Designing a minibinder against the urease accessory protein UreF

The surface covered here is a groove between helices on UreF from Paenibacillus, a protein that helps assemble the nickel-containing active site of urease. The patch is mixed: greasy and aromatic side chains sit beside acidic and basic ones, with a loop at one edge and the target's tail nearby. The binder is an 86-residue helical minibinder.

Target sequence: MQTSSTIKLLRYAQLLDSALPIGGFSHSSGLETYTAEGVIRTSEELASFIRSQLTGSLTRLDGLAMKGVYEAAANNNPAGIAFYDKRLFAQRSPRELRESSHKMGKRLVKLARSIYSDLELDLLDISVSDYGALCCLPTVHAYIAFQLEIGLDEAVTGHLYTAVTGYVNSALRLMPIGQTEAQRLIQELILDIEAAWNTVKDTDPMGMSSYSFAQEIYAMRHETLPARLFMS
Starting binder sequence: SNKEIYKKIGKRLPLLKKFVEDLPPKKQREFKRAFGMAEPFISQATEDEDNFNFFKILMTKILDKLKELKPEYKEEIEETRKILNQ

A model of the two together, with the target as the first chain:
């Protein structure tokens, strides 16, 4: 049975909902450190940080891995899905970020079985059982979006949107920005999401790599002293 | 190019680190962490403009704090700021 374009939109909107019970985007790739140190104090500084993530790992690692997953899924190729999923896991340098992505991805698979009962998850299941896929969050998001008949560009930019809203929601907790200002920032960043993906989208998925290495190194550092050097 | 700016800043970091050696131990530790935030950007040295723009925010805050606490080195601090903003 063909699903109407309205139903496809609404089902995908549910996948993008920040209330989705998969653990949330709780790790912010060094944002806690930068706010504690006073490097990020304003919405403009937060936006600069988020843009660096968009043009770095969010597109060049996550986005390209999702492109590879889309190609593998279209070719009924579970080994290909596992290949890009395992590269995504291996190239996400901080252990905490790798484990978070893995945990959220597994929760999303479980949730999708329950709420999208008409989706076929067999190819993803074979990727896990036979080829060692870890179900990182971007992999699972891509596979579910593919099964919902969402286009690749919409799937990647949807994933980027959830990452952006995750950063902004963390910032509400970490720095003095208000709810209305947070919504304005998200709205402004929508254009940056599209632009960042358009720059990268024609790249061969085999070229995927982390470009946000500086912030990822920071998440791995073990010195958590309450430094206030820049808060004067 | 952004790579050239990163390289020039990297060559100046040892000098900037010397400026804090006579500060109280707490301040020395705070600057050590701040320089540690900047060093991976310099090592990575991407041409990505958004990555460089965020690095510029960080380096500017380091230079501003150095000027506040070590005004006797103002000339060298401002030279580094000029390099950063080429």
């Amino acid at each position: 049975m063909q699903t109407s374009s309205t139903i496809k939109l609404l089902r995908y909107a549910q996948l993008l909902d920040s209330a989705l019970p998969i653990g949330g985007f709780s790790h912010s790739s060094g944002l806690e450190t930068y706010t504690a140190e006073g490097v990020i104090r304003t919405s403009e500084e937060l936006a600069s940080f988020i843009r660096s993530q968009l043009t770095g790992s969010l597109t060049r690692l996550d986005g390209l891995a999702m492109k590879g997953v889309y190609e593998a899924a279209a070719n009924n190729n579970p080994a290909g899905i596992a290949f890009y999923d395992k590269r995504l896991f291996a190239q996400r340098s901080p252990r905490e970020l790798r484990e978070s992505s893995h945990k959220m991805g597994k929760r999303l698979v479980k949730l999708a079985r329950s709420i999208y009962s008409d989706l076929e998850l067999d190819l993803l299941d074979i990727s896990v059982s036979d080829y060692g896929a870890l179900c990182c969050l971007p992999t699972v998001h891509a596979y579910i979006a593919f099964q919902l008949e969402i286009g690749l560009d919409e799937a990647v930019t949807g994933h980027l949107y959830t990452a952006v809203t995750g950063y902004v929601n963390s910032a509400l907790r970490l720095m003095p920005i208000g709810q209305t200002e947070a919504q304005r920032l998200i709205q402004e960043l929508i254009l940056d999401i599209e632009a960042a993906w358009n720059t990268v989208k024609d790249t061969d998925p085999m070229g995927m790599s982390s470009y946000s290495f500086a912030q990822e190194i920071y998440a791995m550092r073990h010195e958590t002293l309450p430094a206030r050097l820049f808060m004067s | 190019s952004n790579k050239e700016i990163y390289k020039k800043i990297g060559k100046r970091l040892p000098l900037l680190k010397k400026f804090v050696e006579d500060l109280p131990p707490k301040k020395q530790r705070e600057f050590k962490r701040a320089f540690g935030m900047a060093e991976p950007f310099i090592s990575q040295a991407t041409e990505d403009e958004d990555n460089f723009n965020f690095f510029k925010i960080l380096m500017t805050k380091i230079l501003d704090k150095l000027k506040e606490l070590k005004p006797e080195y103002k000339e060298e601090i401002e030279e580094t700021r000029k390099i950063l903003n080429q």

Two binder helices and the loop joining them do the work at the start. On helix 2, Arg33 pairs with the target's Glu37, Met37 sits on Tyr34 and Glu37, and Pro40 and Phe41 rest on Ala214. On helix 3, Asp50 meets Arg51, Phe54 fills a pocket around Tyr34, Val39 and Phe49, and Lys61 reaches Glu45. Other side chains touch the target's tail around Leu229 and Phe230.

Nothing here has been tested in a lab: the structures are modelled, and each effect is called from how a structure prediction model scores the interface. Each design changes the best one so far, called the template.

Design 1. What happens if a helix 1 valine is trimmed, V20A?
Result: predicted affinity is higher, and this becomes the template. Neither Val20 nor Ala20 has a steady contact with the target. Binder Asn51 gains an H-bond to target Ser52, but the contacts don't show how a change at position 20 would cause that.

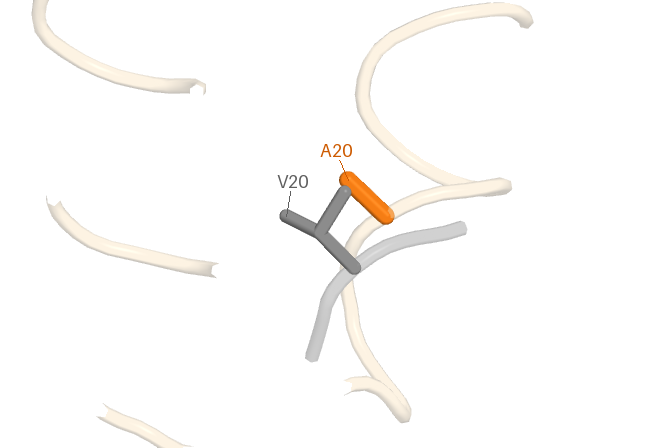
V20A, with the old side chain in gray and the new one in orange; target residues would be blue, but none is close enough to be drawn. Throughout, dashed lines are the polar contacts of just the one model drawn; only those that persist from model to model count as bonds in the text.

Design 2. Does removing a positive charge from helix 1 matter, K3Q?
Result: computed binding is essentially unchanged, so the template stays. Position 3 has no steady target contact before or after. Asn51 picks up an H-bond to target Gln215, with no visible benefit. A likely reading is that this site is simply too far from the target to count.

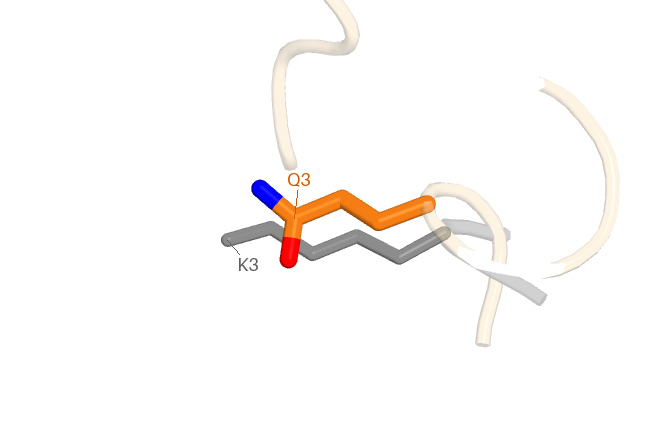
K3Q, with no target residue close enough to be drawn.

Design 3. Can helices 2 and 3 take three changes at once, K27R, M37L and K61N?
Result: predicted affinity falls sharply, and the template is kept. In the template, Lys61 forms a salt bridge with target Glu45 and H-bonds to the backbone of Gly38 and Val39, while Met37 covers Tyr34 and Glu37. The new complex has no reliable placement to read. Losing the lysine's charge may hurt, but the three changes can't be separated.

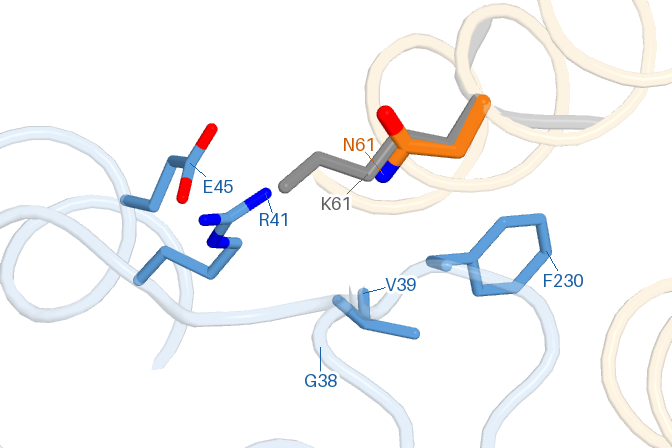
K61N laid onto the earlier pose, near target Gly38, Val39, Arg41, Glu45 and Phe230.

Design 4. Can an acid at the start of helix 3 become a greasy side chain, D50M?
Result: this design is predicted to bind far more weakly, and the template stands. Asp50 sits against target Arg51 and Thr55; with Met50 the model no longer settles on a dependable pose. Methionine has no negative charge to offer Arg51, which is the probable cause.

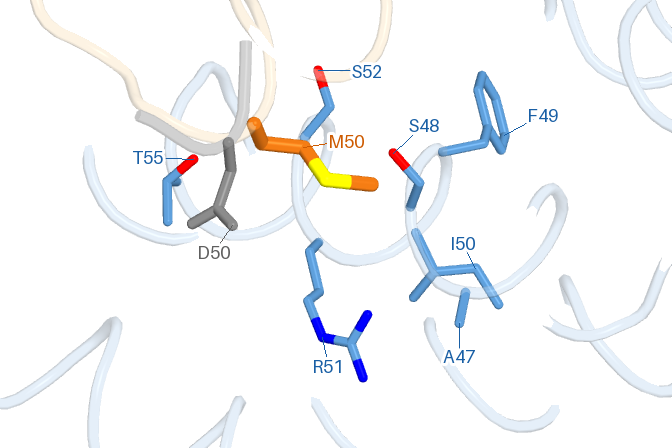
D50M laid onto the earlier pose, with target Arg51, Ser52 and Thr55 among the residues drawn.

Design 5. How does the interface respond to Q44E on helix 2 with N51P and I57V on helix 3?
Result: computed binding goes down by a wide margin; the template remains. Glu44 gains an H-bond to the backbone of target Phe213, and Val57 keeps Ile57's contact with Glu45. Pro51, however, loses Asn51's H-bond to Ser52. Asp48 trades its H-bond to Thr55 for a salt bridge with Arg60, and Lys61 loses one to the backbone of Val39. The lost H-bonds may outweigh the gains, but no single change can be blamed.

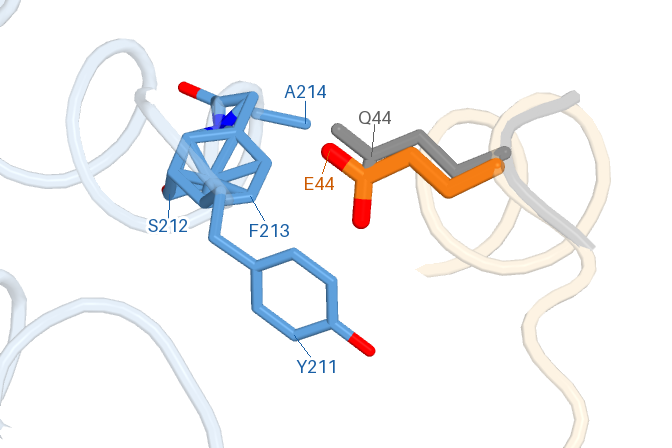
Q44E beside target Tyr211, Ser212, Phe213 and Ala214.

Design 6. What if the end of helix 2 becomes more polar, with P40Q, F41N and Q44E?
Result: predicted affinity is much lower, and the template is retained. The whole binder shifts. Asn41 gains an H-bond to target Tyr34, and Gln40 and Glu44 graze Ser93, but Glu30, Phe31 and Ala34 lose their places on the target's tail. Swapping nonpolar side chains for polar ones may loosen the original fit, though the changes act together.

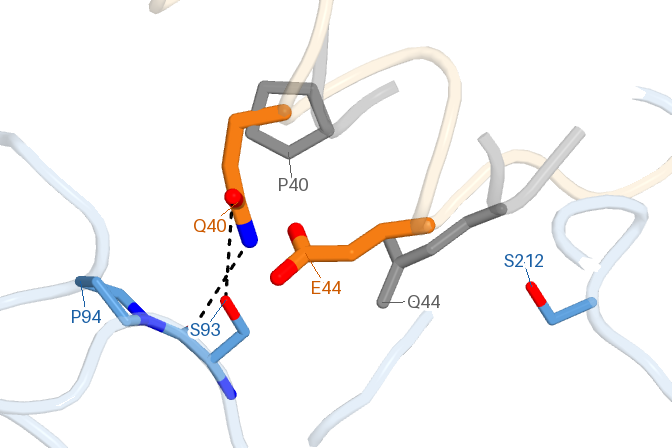
Q44E and P40Q in the new pose, with the old binder laid on top, near target Ser93, Pro94 and Ser212.

Design 7. Can the aromatic positions be altered, with F41Y on helix 2 and N53Q and F54G on helix 3?
Result: the design is predicted to bind far more weakly, so the template holds. Phe54 normally lies among target Tyr34, Val39, Ile40, Ser48 and Phe49, whereas Phe41 and Asn53 make only light contact. The new pose is too uncertain to interpret. Glycine has no side chain to fill that pocket, a plausible reason, but not an isolated one.

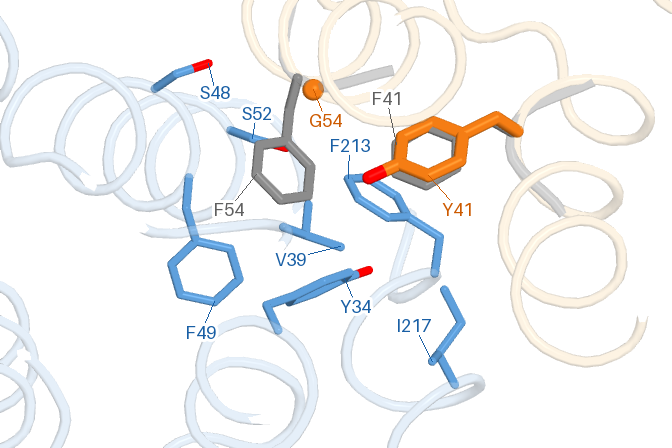
F54G and F41Y laid onto the earlier pose, near target Tyr34, Val39, Ser48 and Phe49.

Design 8. What do K3Q on helix 1 and E30H and A34L on helix 2 do together?
Result: predicted affinity rises, and all three changes join V20A in the template. Glu30 touches target Leu229; His30 instead lies against Glu37 and H-bonds to it. Leu34 gives up Ala34's contact with Phe230 for slight ones with Glu37 and Val39. Other contacts with the tail disappear, while Pro40 gains Tyr218. Replacing an acid near acidic Glu37 probably helps. K3Q alone made no difference, but E30H and A34L aren't tested apart.

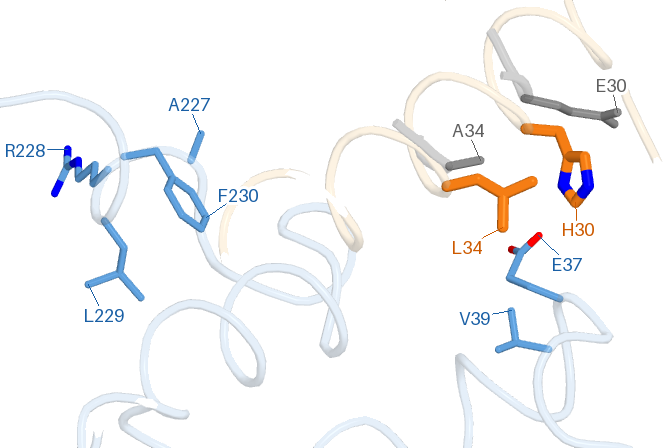
E30H and A34L, with target Glu37, Val39, Leu229 and Phe230 among the residues drawn.

Design 9. Can greasy side chains be exchanged for other greasy ones, M37F, F54I and I57L?
Result: computed binding drops steeply; the template is unchanged. Met37 covers target Thr33, Tyr34, Glu37 and Ala219, Phe54 fills its pocket, and Ile57 rests on Glu45. None of these contacts can be traced with confidence afterwards. Greasiness is kept but size and shape are not, which suggests that fit matters here, whichever change does the damage.

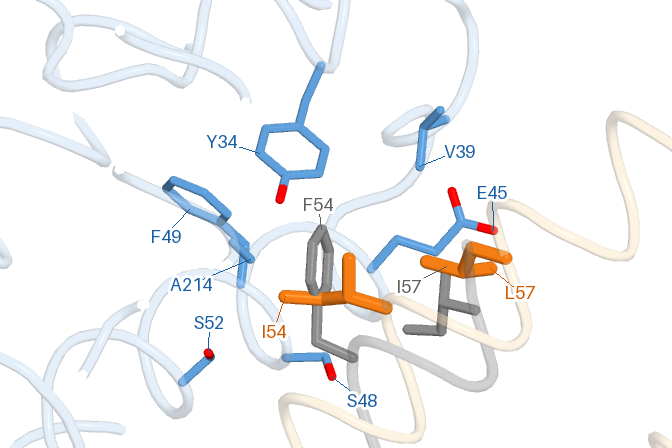
F54I and I57L laid out near target Tyr34, Val39, Glu45, Ser48 and Phe49.

Design 10. Does an aromatic ring help on helix 2 at a site without steady contact, K32Y?
Result: predicted affinity is far lower, and the template stays put. Tyr32 only brushes target Ala227. Asp50 gains an H-bond to Thr55 while Asn51 loses its H-bond to Gln215. These small shifts don't explain so large a drop.

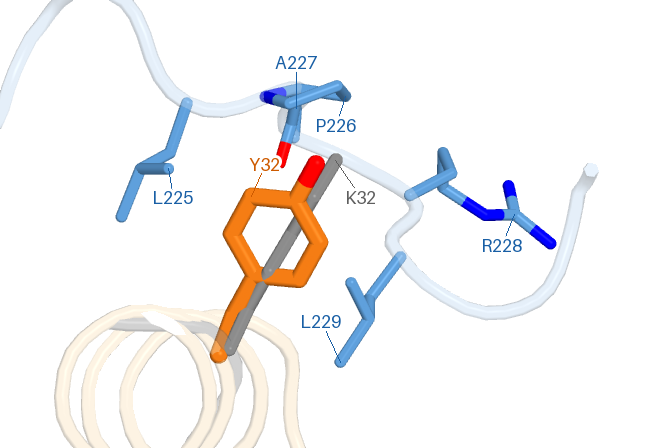
K32Y near target Leu225, Pro226, Ala227, Arg228 and Leu229.

Design 11. Can charged side chains be swapped for close relatives, R33H on helix 2 and D50E and K61R on helix 3?
Result: this design is predicted to bind much more weakly, and the template survives. His33 replaces Arg33's salt bridge to target Glu37 with H-bonds to Glu37 and His222. Glu50 still meets Arg51 and Thr55. Arg61 keeps its H-bond to the backbone of Gly38 but loses the salt bridge to Glu45, and remains near the like-charged Arg41. The two missing salt bridges may explain the fall, but the changes come as a set.

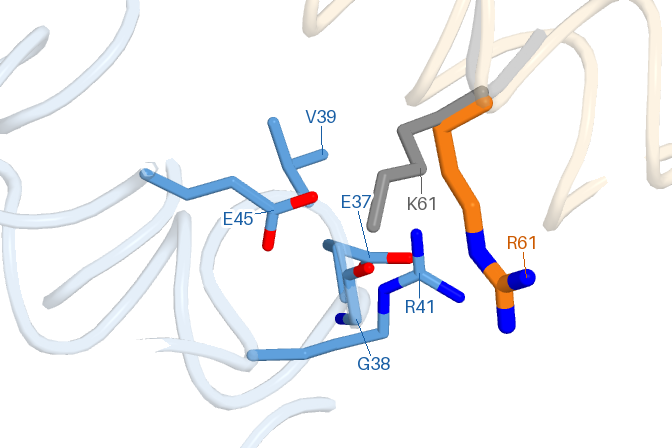
K61R near target Glu37, Gly38, Val39, Arg41 and Glu45.

Design 12. What does one added hydroxyl do on helix 2, F41Y?
Result: predicted affinity is lower, so the template is kept. Phe41 rests on target Gln215; Tyr41 H-bonds to Ser52 instead. Pro40 loses Tyr218, and Gln44 and Asn51 lose their H-bonds to Gln215. The more polar ring seems to gain less than the surrounding contacts give up.

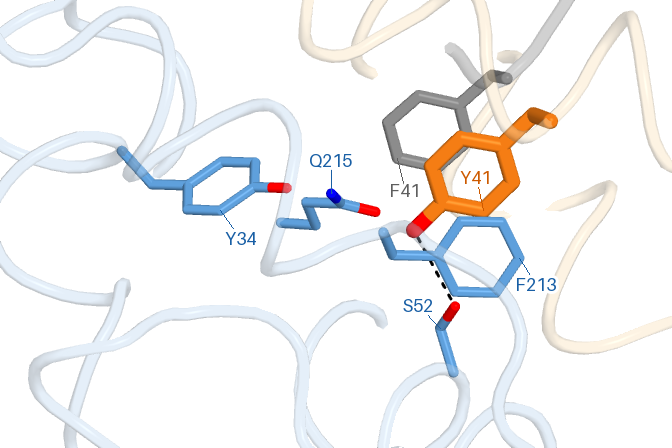
F41Y near target Tyr34, Ser52, Phe213 and Gln215.

Design 13. Can the middle of the interface take L34W and M37K on helix 2 with F54L on helix 3?
Result: computed binding goes down heavily, and the template continues. Leu34 has only slight contacts, but Met37 and Phe54 both cover target Tyr34, and no trustworthy arrangement replaces them. A charged lysine is a poor stand-in for methionine on a largely nonpolar contact, though its share of the loss is unknown.

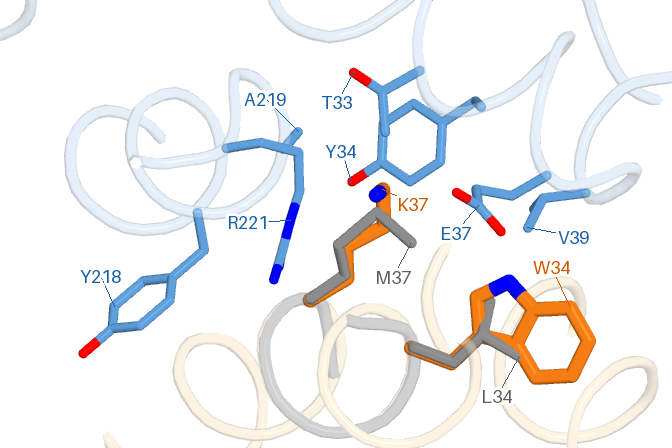
M37K and L34W laid onto the earlier pose, with target Thr33, Tyr34, Glu37 and Ala219 among the residues drawn.

Design 14. What follows from N51L, F54M and K61H, all on helix 3?
Result: predicted affinity falls a long way; the template doesn't change. Asn51 H-bonds to target Ser52 and Gln215, Phe54 occupies the aromatic pocket, and Lys61 pairs with Glu45. The model can't place the altered helix securely. Methionine is greasy but not aromatic, so it may fill the pocket less well, yet the other two changes could matter as much.

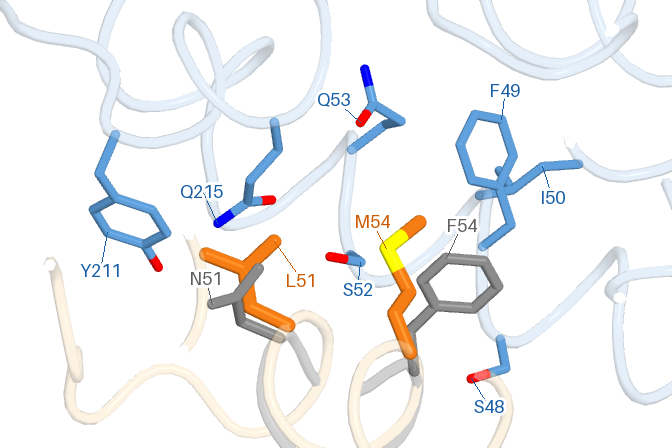
F54M and N51L laid onto the earlier pose, with target Ser48, Phe49, Ser52 and Gln215 among the residues drawn.

Design 15. How do G36V on helix 2 and F54S and K61Y on helix 3 fare?
Result: the design is predicted to bind far more weakly, and the template is still the one to beat. Gly36 has just a faint contact with target Tyr218, while Phe54 and Lys61 are well engaged. The resulting pose is unreliable. Small, polar serine can't fill an aromatic pocket, and tyrosine lacks lysine's charge; either could contribute.

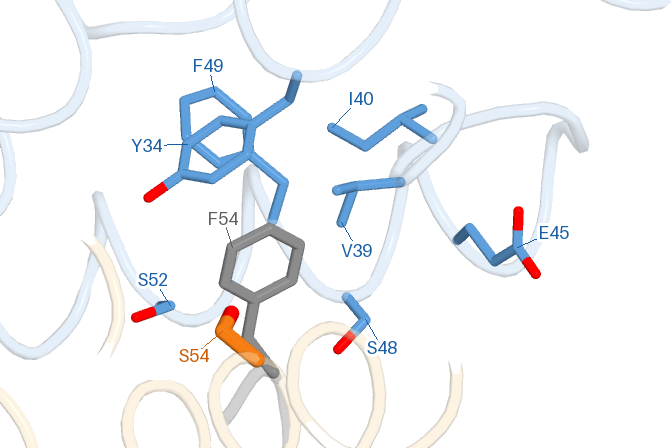
F54S laid onto the earlier pose, with target Tyr34, Val39, Ile40 and Phe49 among the residues drawn.

Design 16. Is a slightly smaller side chain enough on helix 3, L58V?
Result: predicted affinity is lower, and the template stays. Leu58 sits firmly on target Val39; Val58 makes only weak contact with Val39 and Tyr34. Lys61 also loses its salt bridge to Glu45. The smaller side chain probably covers the loop less well.

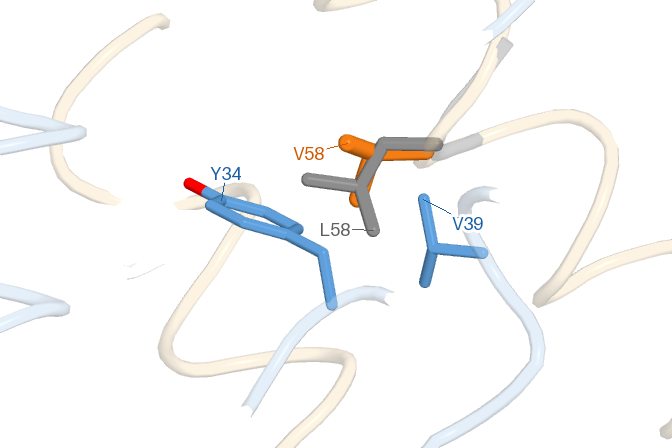
L58V near target Tyr34 and Val39.

Design 17. Can a polar side chain on helix 3 become a greasy one, N51V?
Result: computed binding holds level, so the template is not replaced. Asn51's H-bonds to target Ser52 and Gln215 vanish, and Val51 rests on Ser52 instead. Pro40 loses contacts with Gln215 and Tyr218, while Met37 gains Tyr218. The new nonpolar contact may offset the lost H-bonds.

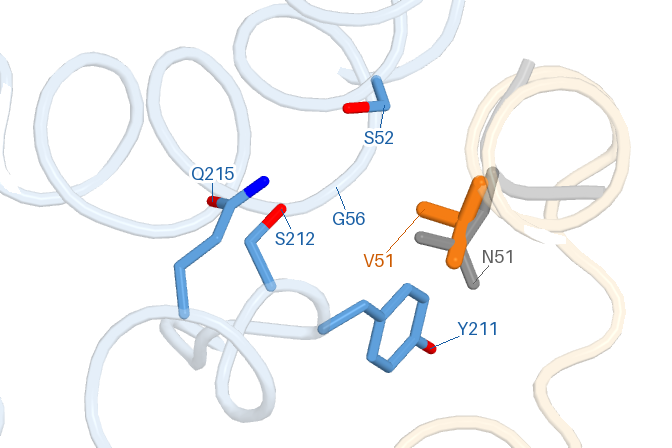
N51V near target Ser52, Gly56, Tyr211, Ser212 and Gln215.

Design 18. What if helix 2's proline becomes a charged side chain, P40K?
Result: predicted affinity is far lower, and the template stands. Pro40 lies against target Ala214, Gln215 and Tyr218; Lys40 has only a passing contact with Glu216. Met37, Phe41 and Gln44 each lose a contact too. A long, charged side chain seems a poor replacement for a compact nonpolar one here.

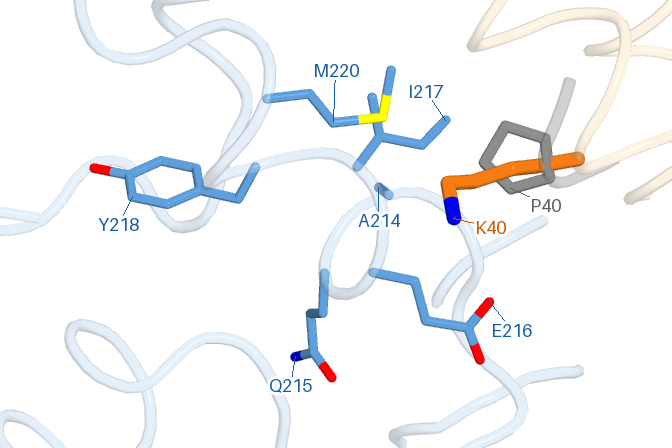
P40K, with target Ala214, Gln215, Glu216 and Tyr218 among the residues drawn.

The best design overall is Design 8, carrying V20A, K3Q, E30H and A34L. Its predicted affinity is far higher than the starting binder's.

Final binder sequence: SNQEIYKKIGKRLPLLKKFAEDLPPKKQRHFKRLFGMAEPFISQATEDEDNFNFFKILMTKILDKLKELKPEYKEEIEETRKILNQ

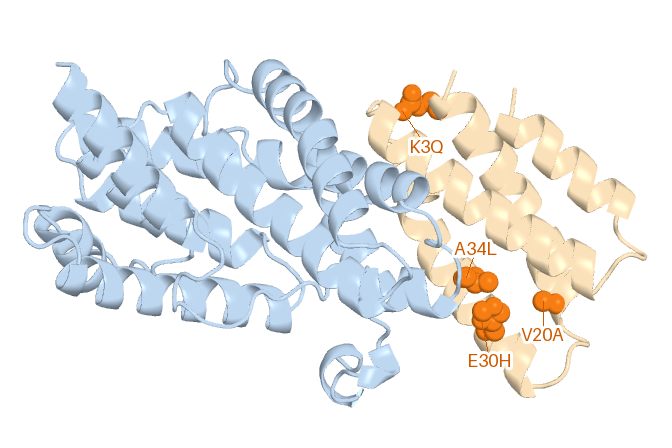
The whole final complex, target in pale blue and binder in pale orange, with the side chains that differ from the start as orange spheres.

What this target wants from a binder

The predictions favor a nonpolar core ringed by well-placed charges. The clearest lessons come from single changes. Position 40 favors compact proline against the target's Ala214 and Tyr218, not lysine. Position 50 favors an acid facing Arg51, not methionine. Position 58 favors leucine over valine on Val39, and position 41 favors phenylalanine over tyrosine. Position 32 is best left as lysine, for reasons the contacts don't reveal.

Other lessons are less certain because changes came together. Every design that replaces Phe54 is predicted to lose heavily, whether the newcomer is glycine, serine or another greasy side chain, so an aromatic ring among Tyr34, Ile40 and Phe49 looks worth keeping. The same pattern supports methionine at 37 and lysine at 61, where the lysine pairs with Glu45 despite the nearby Arg41. Arg33 and His30 both suit acidic Glu37, though neither is proven alone.

Position 51 is more forgiving: valine does as well as asparagine, while proline and leucine appear only in losing combinations. Position 3, away from the target, tolerates glutamine. Overall, the predictions advise against placing polar or charged side chains in the nonpolar core, removing charges that have a partner, and changing several core positions at once.